The binder covers a surface where a target helix, bearing phenylalanine, isoleucine and leucine beside an arginine and a glutamate, lies next to the exposed edge of a β-strand. The target is late endosomal/lysosomal adaptor and MAPK and MTOR activator 5 from Basidiobolus meristosporus CBS 931.73.

Target sequence: MEANLETIISNLLGNDGVRGVLLADHNGLCLASRGAAPASAAGFISSIANRAQELMVTQENDAPAVSISIETQEHTIVIRREKEMTLAIYK

Starting minibinder, 91 residues: MLTEKFLELILELGKLAKKILSGEPDFKFEKGSIAVDENNNLVLTFYDKNNKPLKITIKGIPKIPAPEVYEFKDDPKSIKKLKKKLKKKNQ

The binder's first helix runs along target Phe44 to Leu55, while its third strand forms backbone hydrogen bonds with target Ser67, Ser69 and Glu71. All structures here are computer models, and every effect on binding is predicted from them, not measured.

Edited residues always belong to the binder, and the partners they touch belong to the target. Each mutant is built on the current lead, initially the starting design.

## Mutant 1: helix and strand

The edits are Ala17 to Trp, on the helix against target Ile70, and Leu54 to His, on the third strand against Thr72. When they enter the current lead, predicted binding declines sharply.

The binder shifts, Trp17 meets target Thr72 instead, and His54 makes only glancing contact. The alanine's space is probably too small for tryptophan, though either edit could contribute.

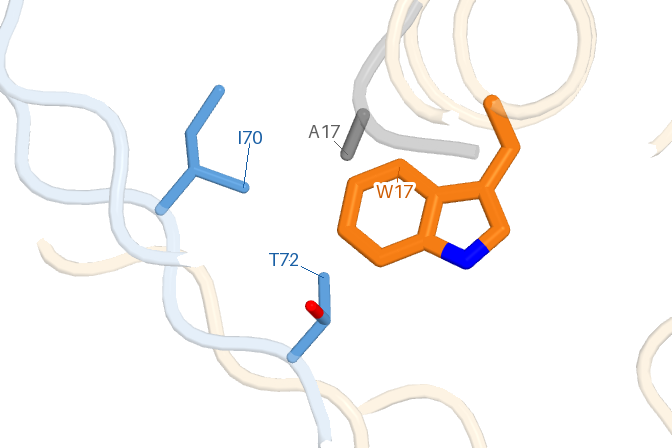
Ala17 to Trp near target Ile70 and Thr72, with the old binder overlaid on the new pose, the old side chain gray, the new orange and target residues blue. In every panel, a dashed line is a polar contact in that particular model; the text counts only contacts that most of the models share.

## Mutant 2: around the strand pairing

Ile10 to Val alters a contact with target Leu55, and Ile56 to Arg a residue grazing Ile68 and Ser69. Thr57 to Phe changes the backbone partner of Ser69, and Lys63 to Trp a loop residue hydrogen-bonded to Glu54 and Leu55. Set against the current lead, this mutant is a far weaker predicted binder.

It cannot be placed reliably on the target, so no contacts are available to explain the loss.

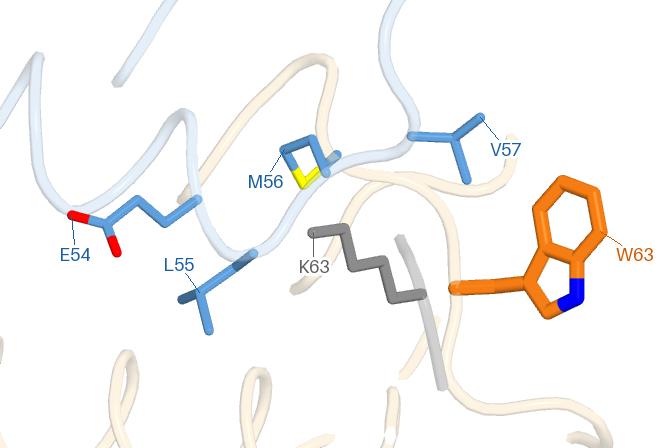
Lys63 to Trp, laid onto the earlier design's pose beside target Glu54, Leu55, Met56 and Val57.

## Mutant 3: late in the helix

Leu16 to Pro and Ile20 to Val change two residues resting on target Phe44 and Ile48. If the binder takes on both, engagement will likely be severely impaired.

Pro16 has no stable partner, while Val20 touches target Ala41 and Phe44. Proline plausibly both removes hydrophobic packing and disturbs the helix.

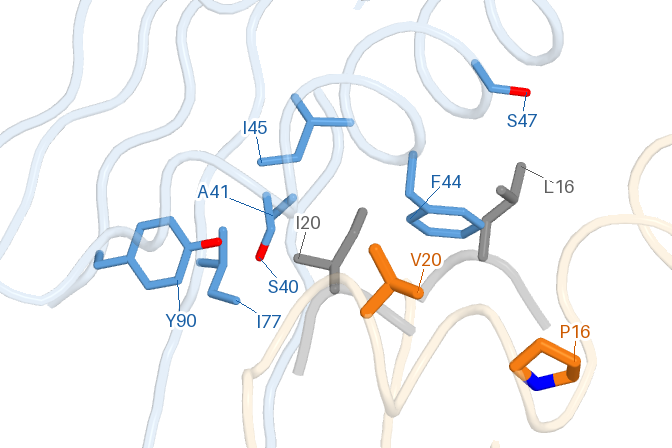
Ile20 to Val and Leu16 to Pro near target Ala41, Phe44, Ile45 and Ser47.

## Mutant 4: two charged residues

Glu12 to Phe changes a neighbor of target Arg51, and Lys55 to Leu the backbone partner of Glu71. When these are introduced, modelled binding declines.

Both keep their partners, while binder Ile10 and Leu13 lose some packing. Removing a negative charge beside Arg51 may matter, but the contacts give no clear explanation.

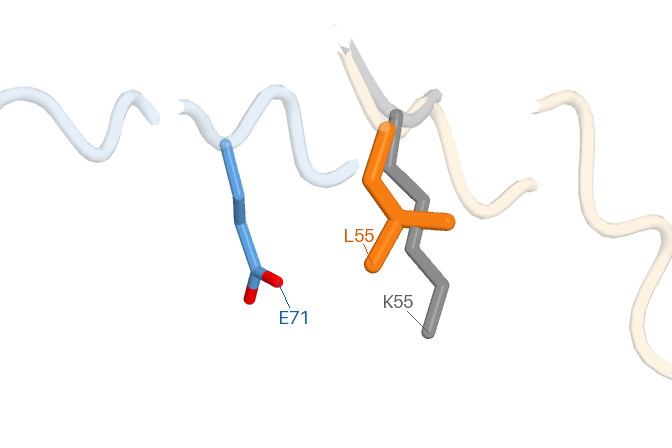
Lys55 to Leu beside target Glu71.

## Mutant 5: facing target Leu55

Phe6 to Pro, Leu9 to Gln and Leu13 to Ile all alter residues lying against target Leu55; Lys55 to Arg sits opposite Glu71. This mutant is predicted to bind about as well as the current lead, which stays.

Gln9 hydrogen-bonds to target Arg51 and Glu54, while Pro6 and Ile13 pack less extensively than their predecessors. Polar gains may offset hydrophobic losses.

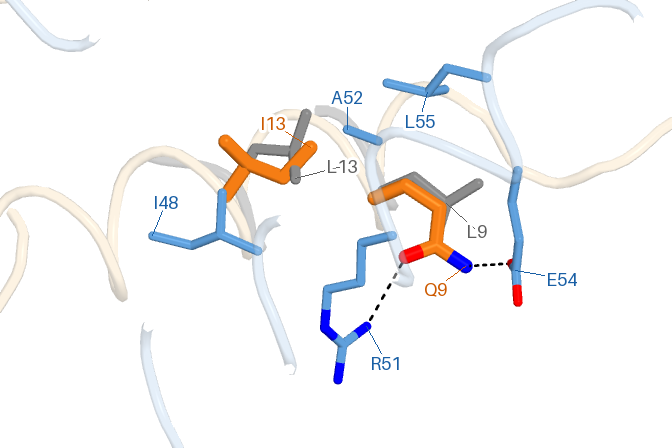
Leu13 to Ile and Leu9 to Gln near target Arg51, Ala52, Glu54 and Leu55.

## Mutant 6: both ends of the helix

Phe6 to Gln changes a contact with target Leu55, and Ser22 to Pro a loop residue with no lasting partner. If the binder takes on this pair, engagement will likely be enhanced. The mutant becomes the current lead.

Gln6 still touches Leu55, and Pro22 settles against target His75 and Tyr90. Binder Glu12 gains a salt bridge to Arg51 and Ile20 reaches Ala41 and Ile77, although Leu13 and Leu21 lose contacts. The added loop packing is a plausible cause, but neither edit is tested alone.

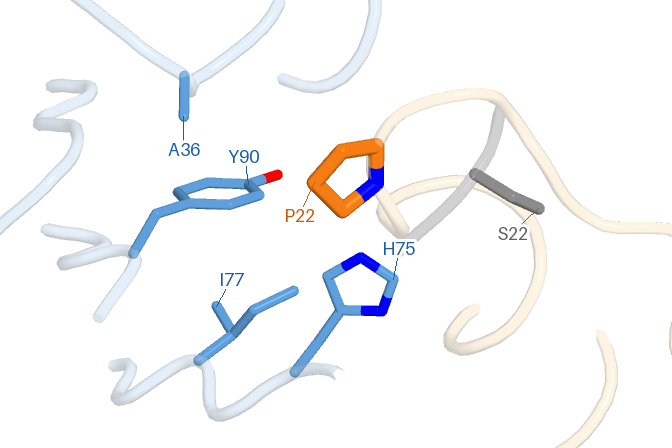
Ser22 to Pro near target His75 and Tyr90, with the old binder overlaid on the new pose.

## Mutant 7: helix, loop and strand

The edits are Gln6 to Ser at target Leu55, Leu13 to Met at Ile48 and Arg51, Leu21 to Tyr at Thr72 and His75, and Ile56 to Val at Ile70. When they enter the current lead, predicted binding falls steeply.

Tyr21 hydrogen-bonds to the target's Ile70 backbone, but binder Pro22 loses His75 and Tyr90, and Met13 no longer packs against Ile48. Accommodating the tyrosine may displace the loop.

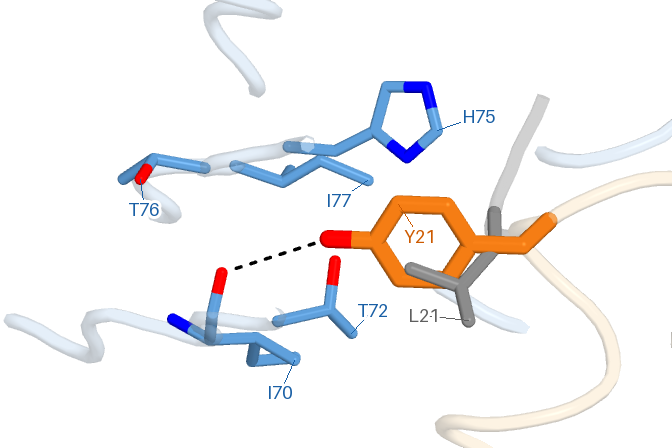
Leu21 to Tyr among target Ile70, Thr72, His75 and Ile77.

## Mutant 8: hydrophobic exchanges

Leu9 to Phe faces target Arg51, Glu54 and Leu55, and Leu16 to Ala faces Phe44, Ser47 and Ile48. Leu42 to Phe and Ile58 to Leu alter strand residues touching Met56. Against the current lead, this mutant is a much weaker predicted binder.

Phe9 reaches target Ile48 and Ala52, but Ala16 loses its partners, and both strand residues pack less broadly. Shape seems to matter even when every side chain stays hydrophobic.

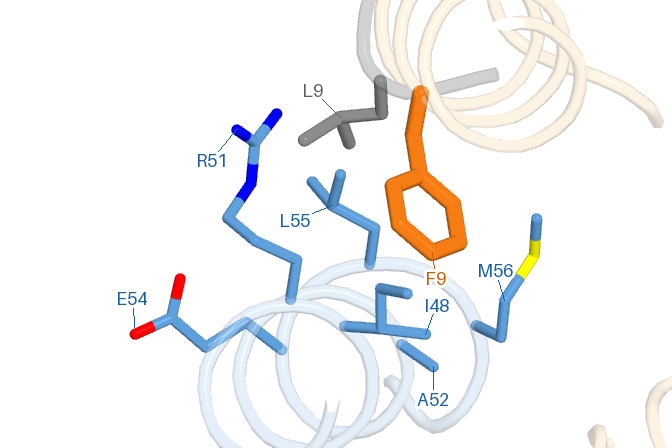
Leu9 to Phe near target Ile48, Arg51, Ala52 and Leu55.

## Mutant 9: helix and loops

Lys5 to Arg changes a salt-bridge partner of target Glu54. With it come Leu16 to Val at Phe44, Ser47 and Ile48, Leu21 to Ala at Thr72 and His75, and Pro62 to Ser at Met56. If the binder adopts these, engagement will likely be greatly impaired.

The salt bridge survives, but Val16 misses target Ser47, and Ala21 and Ser62 scarcely reach the surface. Accumulated packing losses are the likely cause.

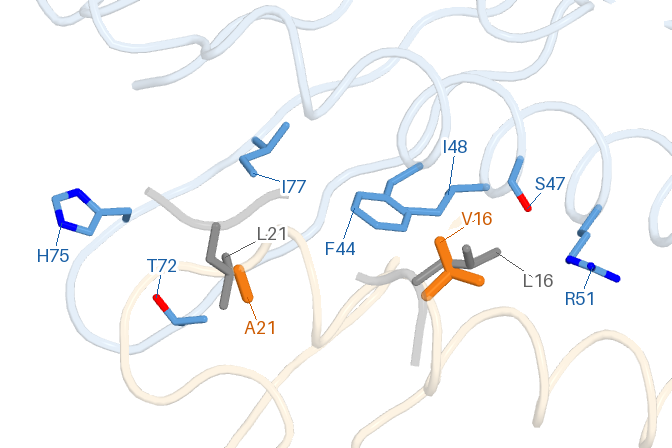
Leu16 to Val and Leu21 to Ala near target Phe44, Ile48, Thr72 and His75.

## Mutant 10: positions 16, 52, 56 and 61

Leu16 to Met revisits the target's Phe44 patch, alongside Lys52 to Glu near Gln73, Ile56 to Val at Ile70, and Ile61 to Met at Val57. When these are introduced, computed binding holds steady, and the current lead is retained.

Met16 keeps leucine's partners and adds target Arg51, while the other edited positions keep their contacts. A long, flexible hydrophobic chain apparently can stand in for Leu16.

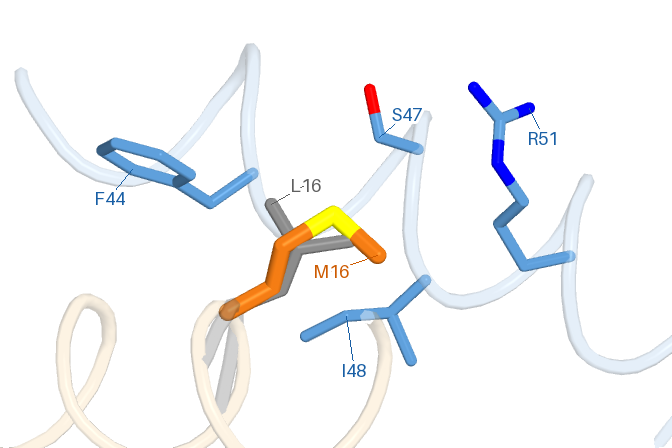
Leu16 to Met beside target Phe44, Ser47, Ile48 and Arg51.

## Mutant 11: positions 8, 9, 10 and 59

Glu8 to Asp changes a residue without a regular partner. Leu9 to Thr faces target Arg51, Glu54 and Leu55, Ile10 to Val faces Leu55, and Lys59 to Ile pairs with Ser67. Set against the current lead, this mutant is a stronger predicted binder, and all its edits carry forward.

Thr9 hydrogen-bonds to target Glu54 while still touching Arg51 and Leu55. Ile59 preserves the strand pairing, Val10 only brushes Leu55, and binder Glu12 loses its salt bridge. A polar residue at position 9 probably suits this charged patch, though its contribution is not isolated.

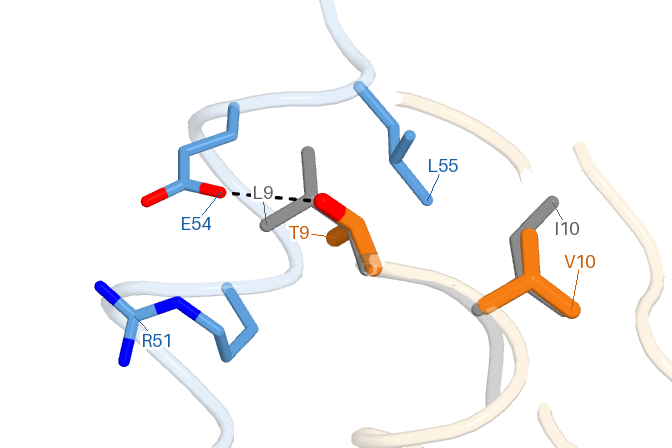
Leu9 to Thr and Ile10 to Val beside target Arg51, Glu54 and Leu55.

## Mutant 12: around the helix exit

Lys19 to Gln alters a contact with target Phe44, and Glu24 to Met a loop residue lacking steady contact. If the binder takes on both, engagement will likely be preserved. Neither is kept.

Gln19 still lies against Phe44, and Met24 merely grazes target Thr72. The Phe44 contact apparently needs no positive charge.

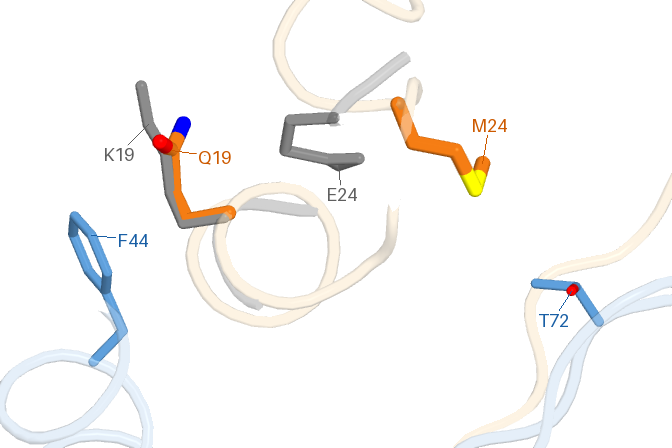
Lys19 to Gln and Glu24 to Met with target Phe44 and Thr72.

## Mutant 13: two tyrosines

Ala17 to Tyr changes a contact with target Ile70, and Lys52 to Tyr one with Gln73. When both enter the current lead, predicted binding declines.

Tyr52 keeps its partner, but Tyr17 loses Ile70 and only skims Ile48. As with tryptophan, the ring probably cannot fit where alanine sits.

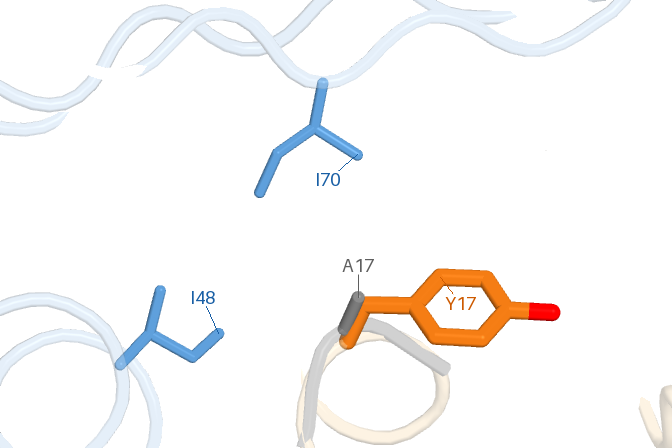
Ala17 to Tyr near target Ile48 and Ile70.

## Mutant 14: mid-interface

Leu13 to Tyr faces target Ile48 and Arg51, and Ile58 to Arg faces Ala52, Met56 and Ile68. Val10 to Ala and Gly60 to Ser alter light contacts with Leu55 and Met56, respectively. This mutant is a far weaker predicted binder than the current lead.

Tyr13 and Arg58 gain hydrogen bonds to the target backbone, but Arg58 loses the isoleucine's packing, and binder Leu42 leaves Leu55 and Met56. A charge in this hydrophobic cluster, perhaps with crowding from tyrosine, likely outweighs the new bonds.

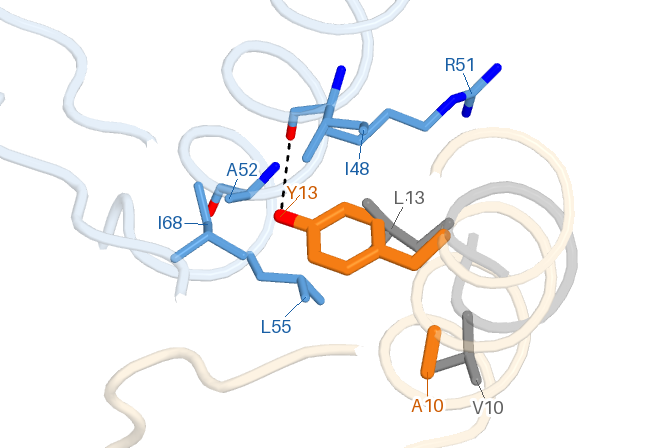
Leu13 to Tyr and Val10 to Ala near target Ile48, Ala52, Leu55 and Ile68.

## Mutant 15: charges along the helix

Leu13 to Arg and Leu16 to Glu replace residues covering target Ile48, joined by Lys19 to Arg at Phe44 and Ile56 to Val at Ile70. If the binder adopts them, engagement will likely be severely impaired.

Arg13 touches only target Arg51, Glu16 has no stable partner, and binder Thr9 loses its bond to Glu54. Charged groups are presumably poor covers for this nonpolar surface.

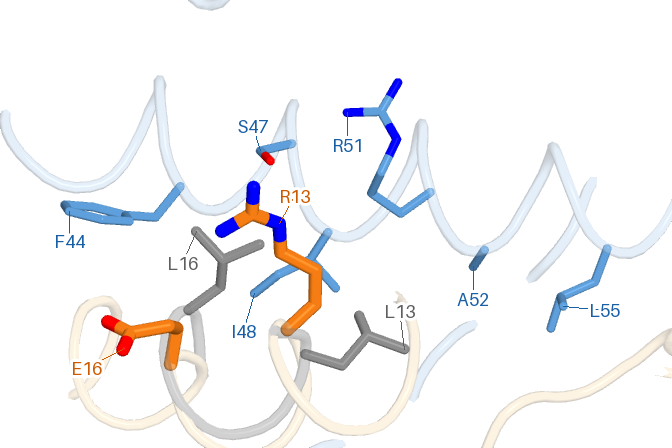
Leu13 to Arg and Leu16 to Glu near target Phe44, Ile48 and Arg51.

## Mutant 16: the interface rim

The edits are Gln6 to Val at target Leu55, Lys19 to Thr at Phe44, Pro22 to Asn at His75 and Tyr90, and Gly60 to Tyr near Met56. When they are introduced, modelled binding drops sharply.

Tyr60 packs against Met56, but Asn22 loses both partners, binder Ile20 leaves Ala41 and Ile45, and Thr9 loses its hydrogen bond. This fits the idea that Pro22 helps seat the end of the helix.

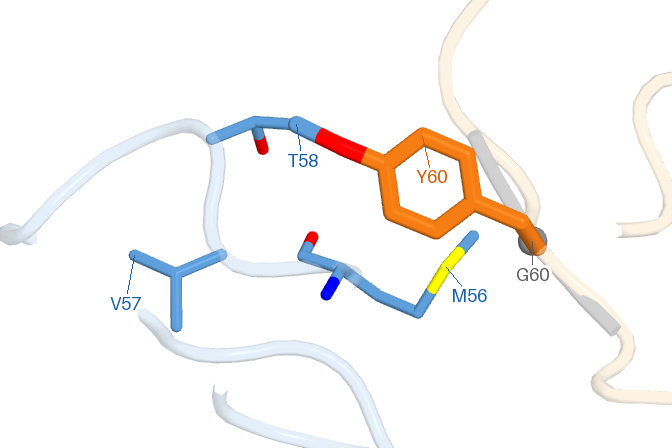
Gly60 to Tyr beside target Met56, Val57 and Thr58.

## What the target asks of a binder

The best predicted binder is mutant 11, which carries Phe6 to Gln, Glu8 to Asp, Leu9 to Thr, Ile10 to Val, Ser22 to Pro and Lys59 to Ile.

Final sequence: MLTEKQLDTVLELGKLAKKILPGEPDFKFEKGSIAVDENNNLVLTFYDKNNKPLKITIIGIPKIPAPEVYEFKDDPKSIKKLKKKLKKKNQ

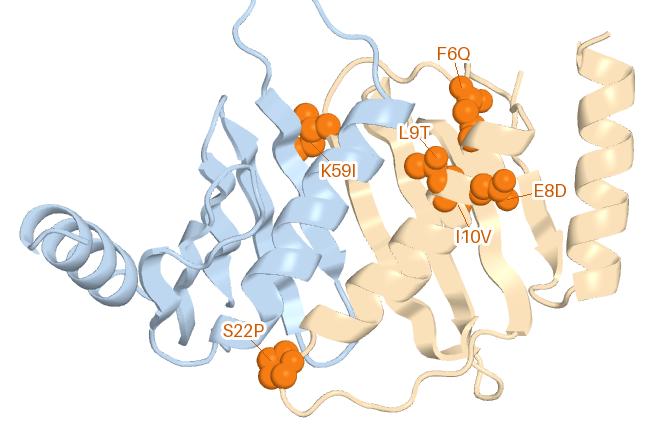
The final complex, with the target pale blue, the binder pale orange and side chains that differ from the start as orange spheres.

Because the edits come in groups, preferences at single positions are inferences. The predictions favor a hydrophobic binder helix over target Phe44 and Ile48: leucine or isoleucine at 13, leucine or methionine at 16, and isoleucine at 20, with a small alanine at 17 facing target Ile70. Toward target Arg51, Glu54 and Leu55, they favor a hydrogen-bonding residue such as threonine at 9 and accept glutamine at 6.

They also favor binder Leu21 and Pro22 against the target's Thr72, His75 and Tyr90 patch, and binder Leu42 and Ile58 against target Met56. Binder positions 55, 57 and 59 carry the strand pairing through their backbones, which persists with different side chains at 55 and 59. The predictions argue against aromatic rings at 17, proline or short side chains at 16, and charges at 13, 16 or 58.